Biochemist: The target is RNA polymerase sigma factor SigZ from Cesiribacter andamanensis: MPPEQRLAVCLAEMLQLLPEGDRLPLQWADLEGLPQEEVARRLNMSLSGAKSRIQRARIKLRQQLEECCTVALDSGGKITDYYPKKGC

The starting antibody Fv, numbered sequentially along each chain, is: VH: QVQLVQSGAEVRKPGASVTVSCKTSGYTFNRHAYVWVRQAPGQGLEWMGVIIPGDGKTYFAQKFKGRVTLTRDTSTSTVFMELSSLRSDDTAIYYCARGAYFELFDLDLFNLLFWGQGTLVTVSS VL: DIVMTQSPLSLPVTPGEAASISCRSSQSLLYSKSSNFLDWYLQKPGQSPQLLIYLNFIQFTGVPHRFSGSGSGTEFTLKISRVEAEDVGVYYCMQSLKGVTFGQGTKVEIK

Predicted structure:
């Protein structure tokens, strides 16, 4: 199984730990592939407001992931592998 | 809105090959896993394989290894499934489906959010 | 290969009743301590399959709240709190931990 699949399961679990106001924008944009314009429409806000909300939510999610997993990145910041930490 | 449109029904004789196409529209082709699933008449769903168009990597169910070829054409946002050495028990509806994509990590997933309409392939002598 | 076994295979229900569909895997689908690689799909008559629940508990957008997933490891349940006429069709569980495997399907119909 590709390492990305295992990370995706960790991400789904950690996504559920976020407040709904952060979780739904991420679920729509990053998991379900909705355009940020459609996310803005569902959140009833400007496109720039939706982009900002999504970006803040991504930062929170990444922080939670880094607390539970060690990820290997290439020079461009793309994840190439990951290892669960103990206690997760 | 994501839409997967498959090619039309096919009839083949045993021993032949068939190719089913799956064209994505609405959005983003290059960053998703595409899964092929078939369903024989009155039967359940059966996974055949997956292609990840970003790097062209493929993974196949053991049952279909050696008979299934998965390819993509990024210029037309289309994936293709070729099944060779057809038998009568390959008669089925063939579906393409698109997995989730997690943009933050550039990550393809196999949770099948979007499905094509299906393509009936009939194999008869 | 991981074998997915559903029960029951046929489930007649009265509208307004609760319904439960079980799915058992031959190997644990638990990755780490909390993550299960288990999805649920519905195929309504004459239609393509549609995603209901992914990763055991995440509802796909637009899926009614009456659908919920539970379980862990090798035992999973899809619950429908109050079945409606539009819920008829065949329900499949799917694992994606090692390759992809579907259960045999559970046909839900109004009696």
């Amino acid at each position: 199984m590709p390492p990305e699949q295992r990370l995706a399961v960790c991400l789904a679990e950690m996504l559920q730990l976020l407040p709904e106001g952060d979780r739904l924008p991420l679920q729509w944009a990053d998991l379900e592939g909705l355009p940020q314009e459609e996310v803005a429409r569902r959140l009833n806000m400007s496109l720039s407001g939706a982009k900002s909300r999504i970006q803040r939510a991504r930062i929170k999610l990444r922080q939670q992931l880094e607390e539970c997993c060690t990820v290997a990145l290439d020079s461009g910041g793309k994840i190439t592998d990951y290892y669960p930490k103990k206690g997760c | 809105q994501v839409q997967l449109v498959q090619s039309g029904a096919e009839v083949r004789k045993p021993g032949a090959s068939v190719t089913v196409s799956c064209k994505t529209s609405g959005y983003t082709f290059n960053r998703h896993a595409y899964v092929w699933v078939r369903q024989a008449p009155g039967q359940g769903l059966e996974w055949m394989g997956v292609i990840i168009p970003g790097d062209g990597k493929t993974y196949f169910a053991q049952k279909f290894k050696g008979r299934v070829t998965l390819t993509r054409d990024t210029s037309t946002s289309t994936v293709f499934m070729e099944l060779s050495s057809l038998r009568s028990d390959d008669t089925a509806i063939y579906y393409c489906a698109r997995g989730a994509y997690f943009e933050l990590f550039d990550l393809d997933l196999f949770n099948l959010l979007f499905w094509g309409q299906g393509t009936l392939v009939t194999v008869s002598s | 290969d991981i074998v997915m076994t559903q029960s029951p295979l046929s489930l007649p229900v009265t509208p307004g009743e609760a319904a439960s569909i079980s799915c058992r895997s031959s190997q644990s689908l638990l990755y780490s301590k909390s993550s299960n690689f288990l999805d649920w799909y519905l195929q309504k008559p004459g239609q393509s399959p549609q995603l209901l629940i992914y990763l055991n508990f995440i509802q796909f957008t637009g899926v009614p709240h009456r659908f919920s997933g539970s379980g862990s490891g090798t035992e999973f349940t899809l619950k429908i709190s109050r079945v409606e006429a539009e819920d008829v069709g065949v329900y499949y569980c799917m694992q994606s931990l090692k390759g992809v495997t579907f259960g045999q399907g559970t046909k839900v119909e109004i009696k």

How does it sit?

Structural biologist: All structures and outcomes here are computed, not measured. In CDR-H3, heavy Phe102, Phe105 and Leu107 cover a hydrophobic patch including target Leu7, Leu11, Leu61 and Leu65. Light CDR-L1 lies along the target's first helix, while light Tyr54 and Thr61 hydrogen-bond to target Glu32.

Biochemist: Is the first step, heavy Y101F+L107E+F110V, expected to enhance or reduce affinity?

Structural biologist: It is expected to reduce it, with no reliable pose. Heavy Tyr101 and Phe110 only graze the target, but Leu107 lies against target Glu4, Leu7 and Ala8, where glutamate may bring repulsion and a buried charge.

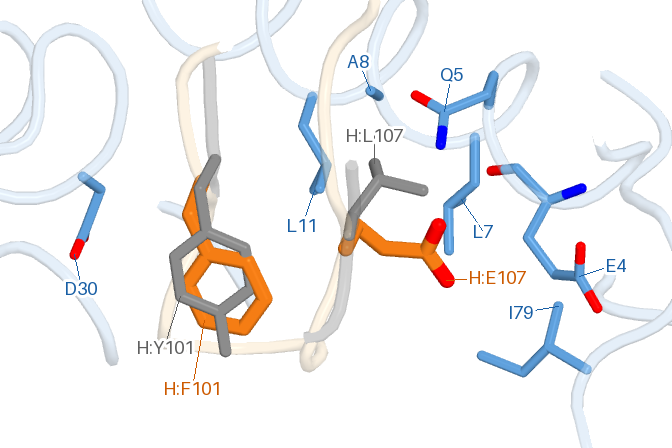
Heavy L107E+Y101F near target Glu4, Leu7 and Asp30, with old side chains gray, new ones orange and target residues blue. Each close-up shows one of several predicted models, with close polar atoms joined by dashes; the text follows the consensus of the predictions, so the two can differ.

Biochemist: Is binding lost with light Y54K+L97M?

Structural biologist: Yes, predicted binding declines, and the placement becomes uncertain. Light Leu97 is peripheral, whereas Tyr54 both touches target Leu31 and bonds to Glu32. Lysine offers a complementary charge but perhaps cannot replace the ring.

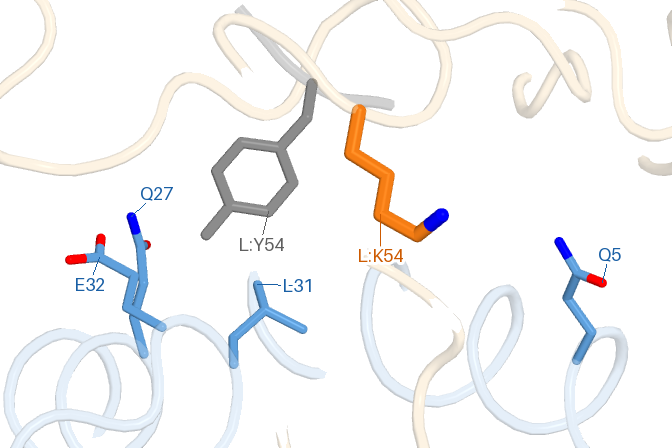
Light Y54K near target Leu31 and Glu32.

Biochemist: Does heavy L104F + light Y31S improve or worsen binding?

Structural biologist: It greatly improves predicted binding and becomes the running best. Heavy Leu104 only skims the surface, while Phe104 rests against target Arg58 and Arg62, plausibly because aromatic rings suit arginine. As the pose shifts, light position 31 trades target Arg6 and Pro84 for a hydrogen bond to Glu13. Neither mutation can take sole credit.

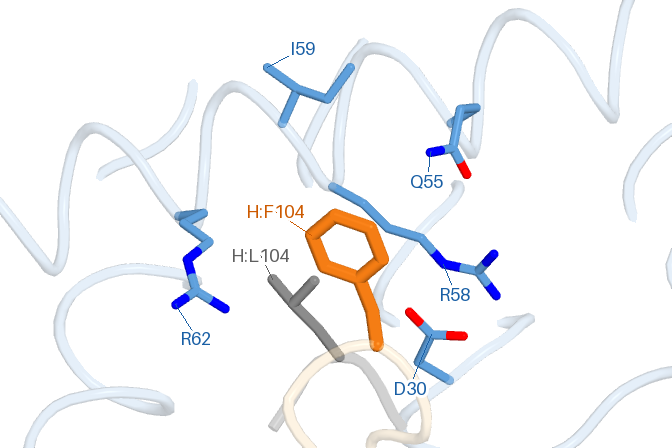
Heavy L104F near target Arg58 and Arg62.

Biochemist: Is heavy Y101S+F105I+L107G likely to hurt the interaction?

Structural biologist: Yes, it likely does. Heavy position 101 stays marginal, and the binder resettles with position 105 moving from target Leu61, Arg62 and Leu65 toward Leu7 and Ala8. Gly107 abandons leucine's hold on the first helix, a plausible cost.

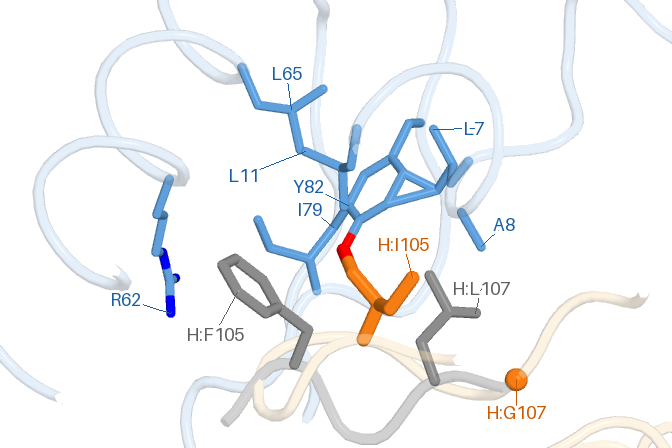
Heavy F105I+L107G near target Leu7, Ala8, Leu11 and Leu65.

Biochemist: Should heavy Y59K+L109R enhance or reduce affinity?

Structural biologist: A large reduction is expected, without a dependable pose. Heavy Tyr59 covers target Met1 and Pro2, and Leu109 meets target Ala8 and Leu31. Both nonpolar sites may resist a charge.

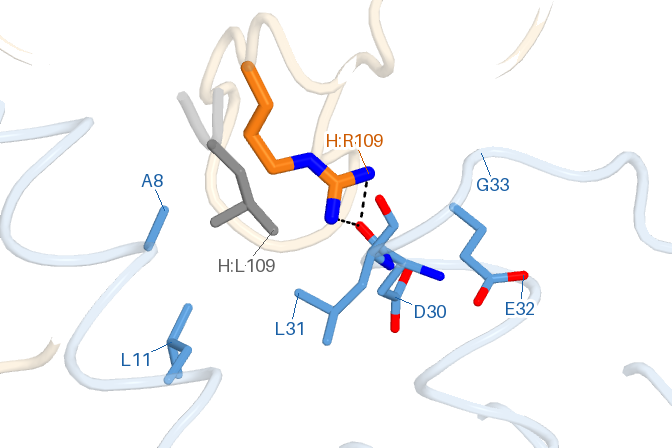
Heavy L109R near target Ala8 and Leu31.

Biochemist: Does binding drop with heavy P53V+F105K + light K98F?

Structural biologist: Yes, steeply, in the prediction. Heavy position 53 and light position 98 contribute little contact either way. Heavy Phe105 nestles among target Leu11, Leu61 and Leu65, but lysine merely brushes Leu65, probably leaving that greasy patch uncovered.

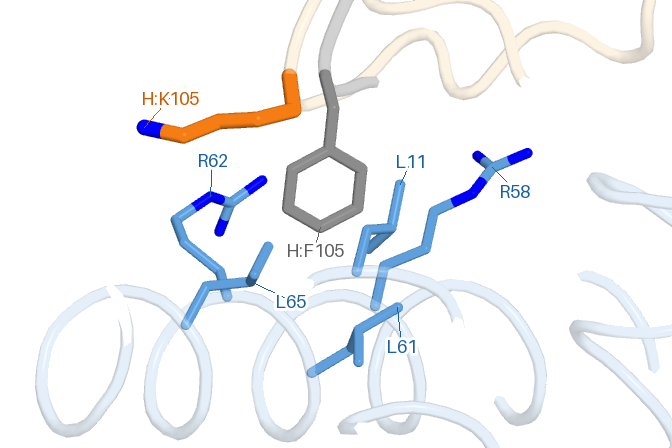
Heavy F105K near target Leu11, Leu61 and Leu65.

Biochemist: Is binding better or worse with heavy D106L + light K98P?

Structural biologist: Predicted to be worse. Heavy position 106 loses a faint contact with target Lys78, and light position 98 one with target Gln5. Those seem insufficient, but heavy Phe105 and Leu107 also lose target Leu65 and Leu11 respectively, suggesting a disturbed loop.

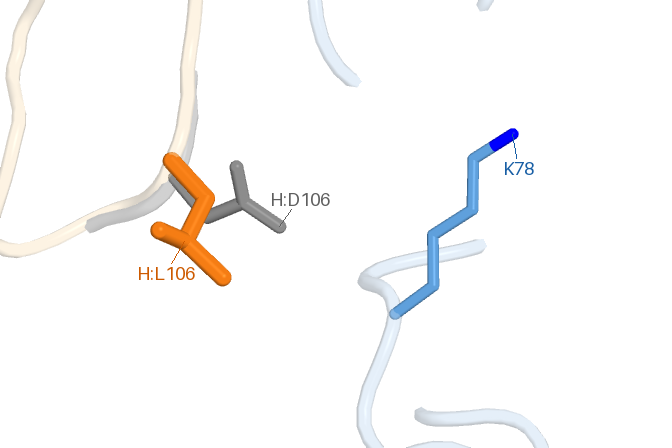
Heavy D106L near target Lys78.

Biochemist: Would light F60V+L97G harm the interaction?

Structural biologist: It likely would. Light Val60 hardly reaches target Glu32, which phenylalanine leans against, and Gly97 gives up leucine's contact with target Val9. The pose shifts, perhaps because these smaller residues provide less support.

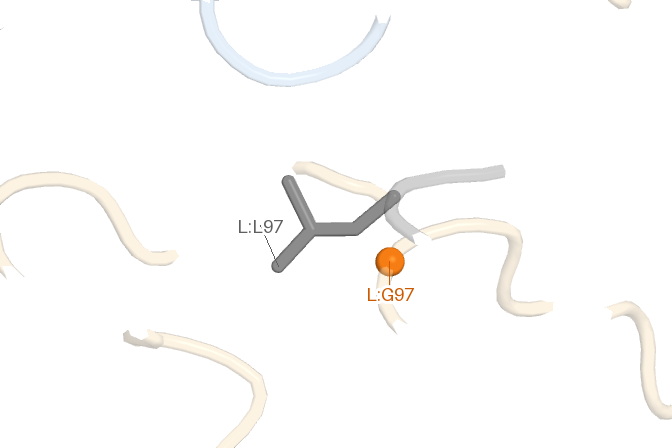
Light L97G, with the old binder laid onto the new pose and no target residue close enough to draw.

Biochemist: What is expected of affinity with heavy Y59F + light S35Y+F60L?

Structural biologist: A large fall, with no settled pose. Heavy Tyr59 and light Phe60, against target Met1 and Glu32 respectively, change conservatively. Light Ser35 sits near target Glu13 and Gln16, where tyrosine might be too bulky.

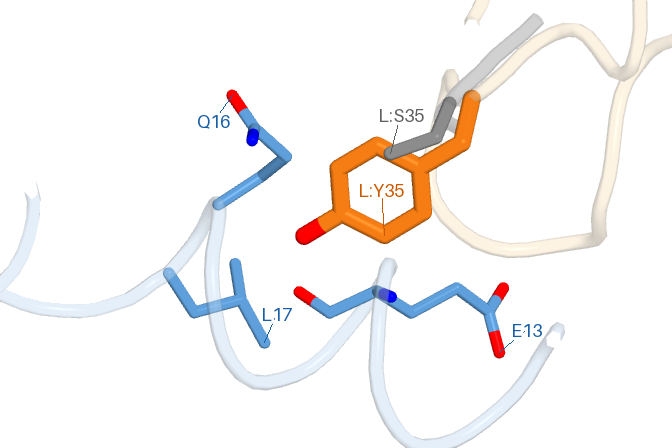
Light S35Y near target Glu13 and Gln16, with the variant laid onto the earlier pose.

Biochemist: Is binding lost with heavy D106S + light Y54R?

Structural biologist: Yes, predicted binding declines sharply, and no clear placement emerges. Heavy Asp106 only grazes target Lys78. Light Tyr54 fits against target Leu31 and Glu32, and arginine, like lysine, may be unable to match that fit.

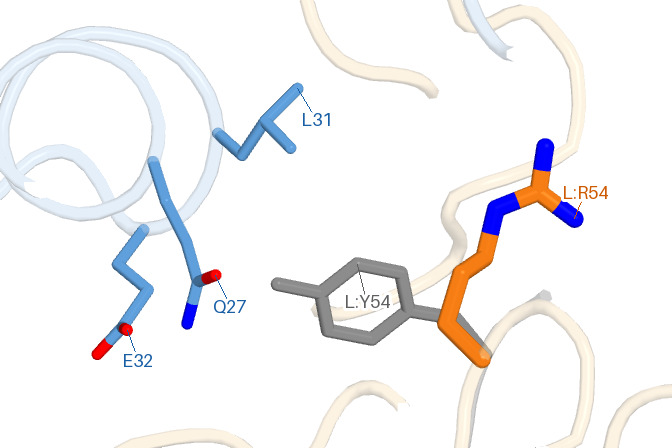
Light Y54R near target Leu31 and Glu32.

Biochemist: Does light S31F+T61K improve or worsen binding?

Structural biologist: It worsens predicted binding greatly, leaving the pose unresolved. Both mutations remove a hydroxyl: light Ser31 bonds to target Glu13, and light Thr61 to target Glu32. Larger replacements may disrupt these short-range links.

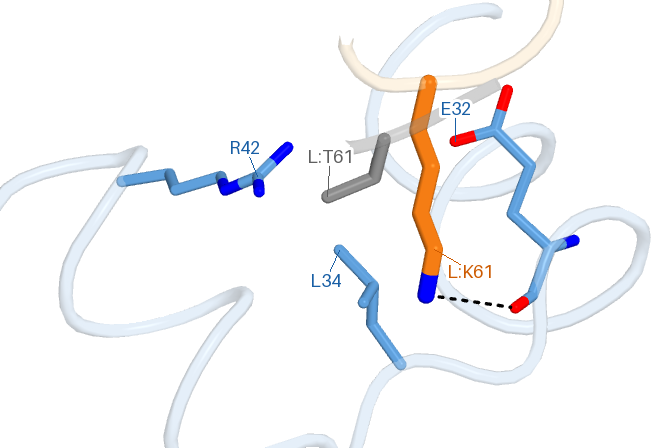
Light T61K near target Glu32, Leu34 and Arg42.

Biochemist: Is heavy Y101L+L113F + light L97D likely to hurt?

Structural biologist: Yes, probably badly, and no pose is trustworthy. Heavy Tyr101 and Leu113 only skirt target Asp30 to Glu32. Light Leu97 touches target Val9, a poor neighbor for aspartate, though the cause isn't isolated.

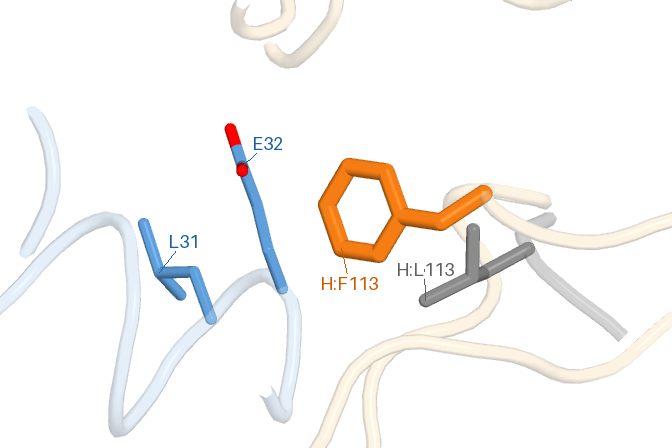
Heavy L113F near target Leu31 and Glu32.

Biochemist: Is heavy F105I + light N36I+F60H expected to enhance or reduce affinity?

Structural biologist: It is expected to enhance it, making this the running best. Light Asn36 has no stable contact, whereas Ile36 meets target Ala8, Val9 and Ala12, a natural hydrophobic match. In the shifted pose, heavy Ile105 covers target Leu7 and Leu11, and heavy Phe104 takes over target Leu61. Light His60 loosens contact with target Glu32. F105I also appears in a losing step, so its own value is unclear.

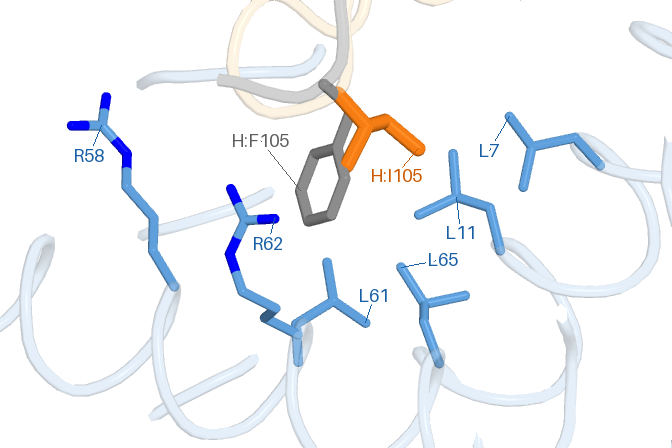
Heavy F105I near target Leu7, Leu11 and Leu61.

Biochemist: Does binding drop with light S31Y+H60R?

Structural biologist: No, predicted binding rises, and this becomes the running best. Light Ser31 now touches just target Met1, while the restored tyrosine spans Met1, Arg6 and Val9, so the preferred size may depend on pose. Light Arg60 stays peripheral, like histidine, and light Thr61 gains a hydrogen bond to target Gln27.

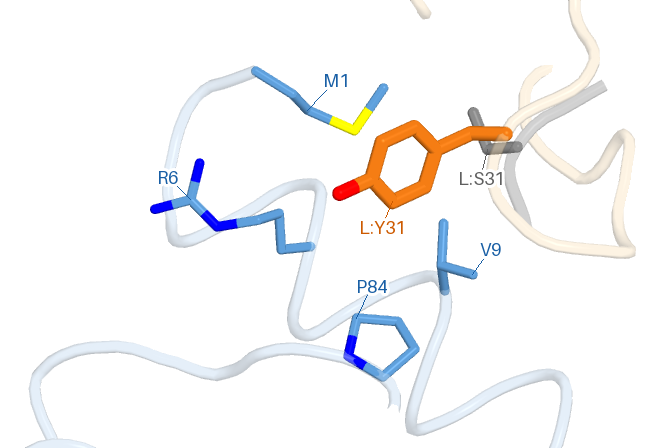
Light S31Y near target Met1, Arg6 and Val9.

Biochemist: Is binding better or worse with heavy F110R + light S34G+R60H?

Structural biologist: Predicted to be far worse. Heavy position 110 goes from no steady contact to a salt bridge with target Glu4, and light His60 settles closer to target Glu32. But light Gly34 loses serine's hydrogen bond to target Glu13, and light Thr61 its bond to target Gln27, which may outweigh those gains.

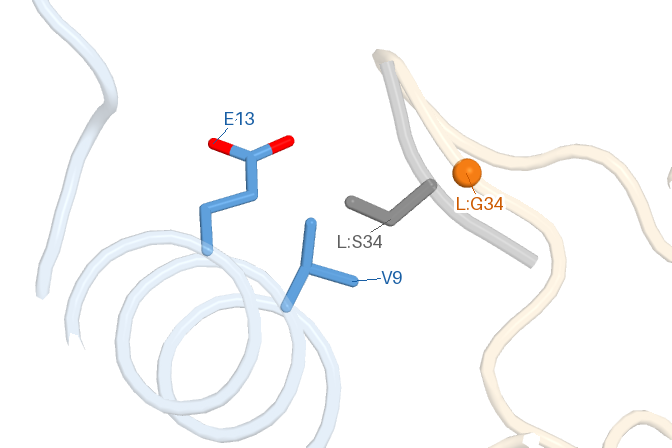
Light S34G near target Val9 and Glu13.

Biochemist: Would heavy I105F + light Y54H harm the interaction?

Structural biologist: Yes, likely by a lot. Heavy Phe105 exchanges target Leu7 and Leu65 for Leu61, and light Thr61 again loses target Gln27. Yet light His54 keeps tyrosine's bond to target Glu32, so the contacts don't fully explain so large a drop.

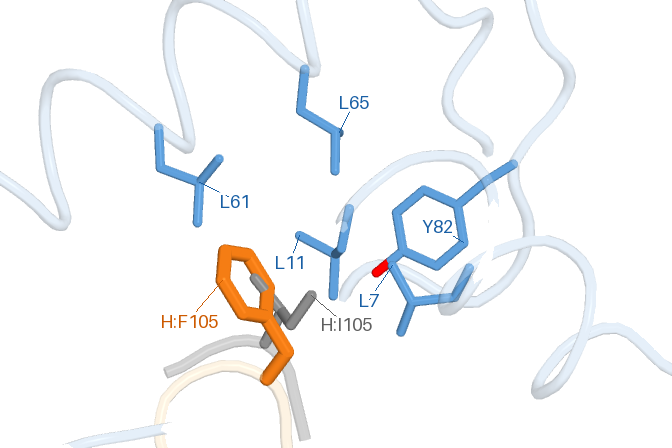
Heavy I105F near target Leu7, Leu11, Leu61 and Leu65.

Biochemist: Should light F37R+R60T enhance or reduce affinity?

Structural biologist: A large reduction is expected, with no credible pose. Light Arg60 only brushes target Gln27 and Glu32, but light Phe37 spreads across target Met1, Gln5, Ala8 and Val9, a mostly nonpolar surface that probably disfavors arginine.

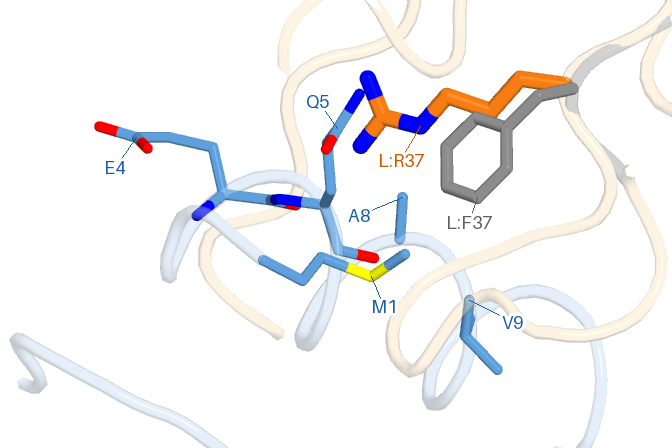
Light F37R near target Met1, Gln5, Ala8 and Val9, with the variant laid onto the earlier pose.

Biochemist: Which design is best overall?

Structural biologist: The one carrying heavy L104F+F105I + light N36I+F60R, with light Tyr31 restored. Its predicted binding far exceeds the start's, and its modelled interface is confident: VH: QVQLVQSGAEVRKPGASVTVSCKTSGYTFNRHAYVWVRQAPGQGLEWMGVIIPGDGKTYFAQKFKGRVTLTRDTSTSTVFMELSSLRSDDTAIYYCARGAYFEFIDLDLFNLLFWGQGTLVTVSS VL: DIVMTQSPLSLPVTPGEAASISCRSSQSLLYSKSSIFLDWYLQKPGQSPQLLIYLNFIQRTGVPHRFSGSGSGTEFTLKISRVEAEDVGVYYCMQSLKGVTFGQGTKVEIK

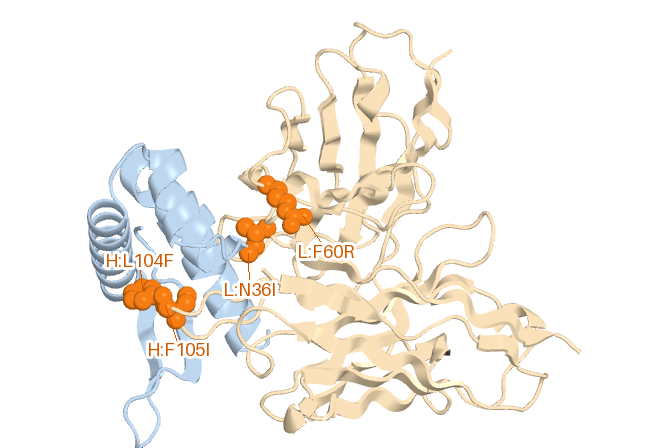
The final complex, target pale blue and binder pale orange, with side chains that differ from the start as orange spheres.

Biochemist: What does this target want from a binder?

Structural biologist: The predictions favor a hydrophobic CDR-H3, with heavy Phe102, Ile105 and Leu107 over the target's leucine patch and an aromatic heavy Phe104 against target Arg58 and Arg62. Along the target's first helix, they favor nonpolar or aromatic side chains at light 31, 36 and 37. They also favor hydroxyl donors for the target's glutamates: light Ser32 and Ser34 for Glu13, and light Tyr54 and Thr61 for Glu32.

They disfavor charges on the hydrophobic contacts, glycine in place of a contacting side chain, and replacing light Tyr54, even with a residue whose charge complements the target. Because every step combines mutations, these preferences remain inferences.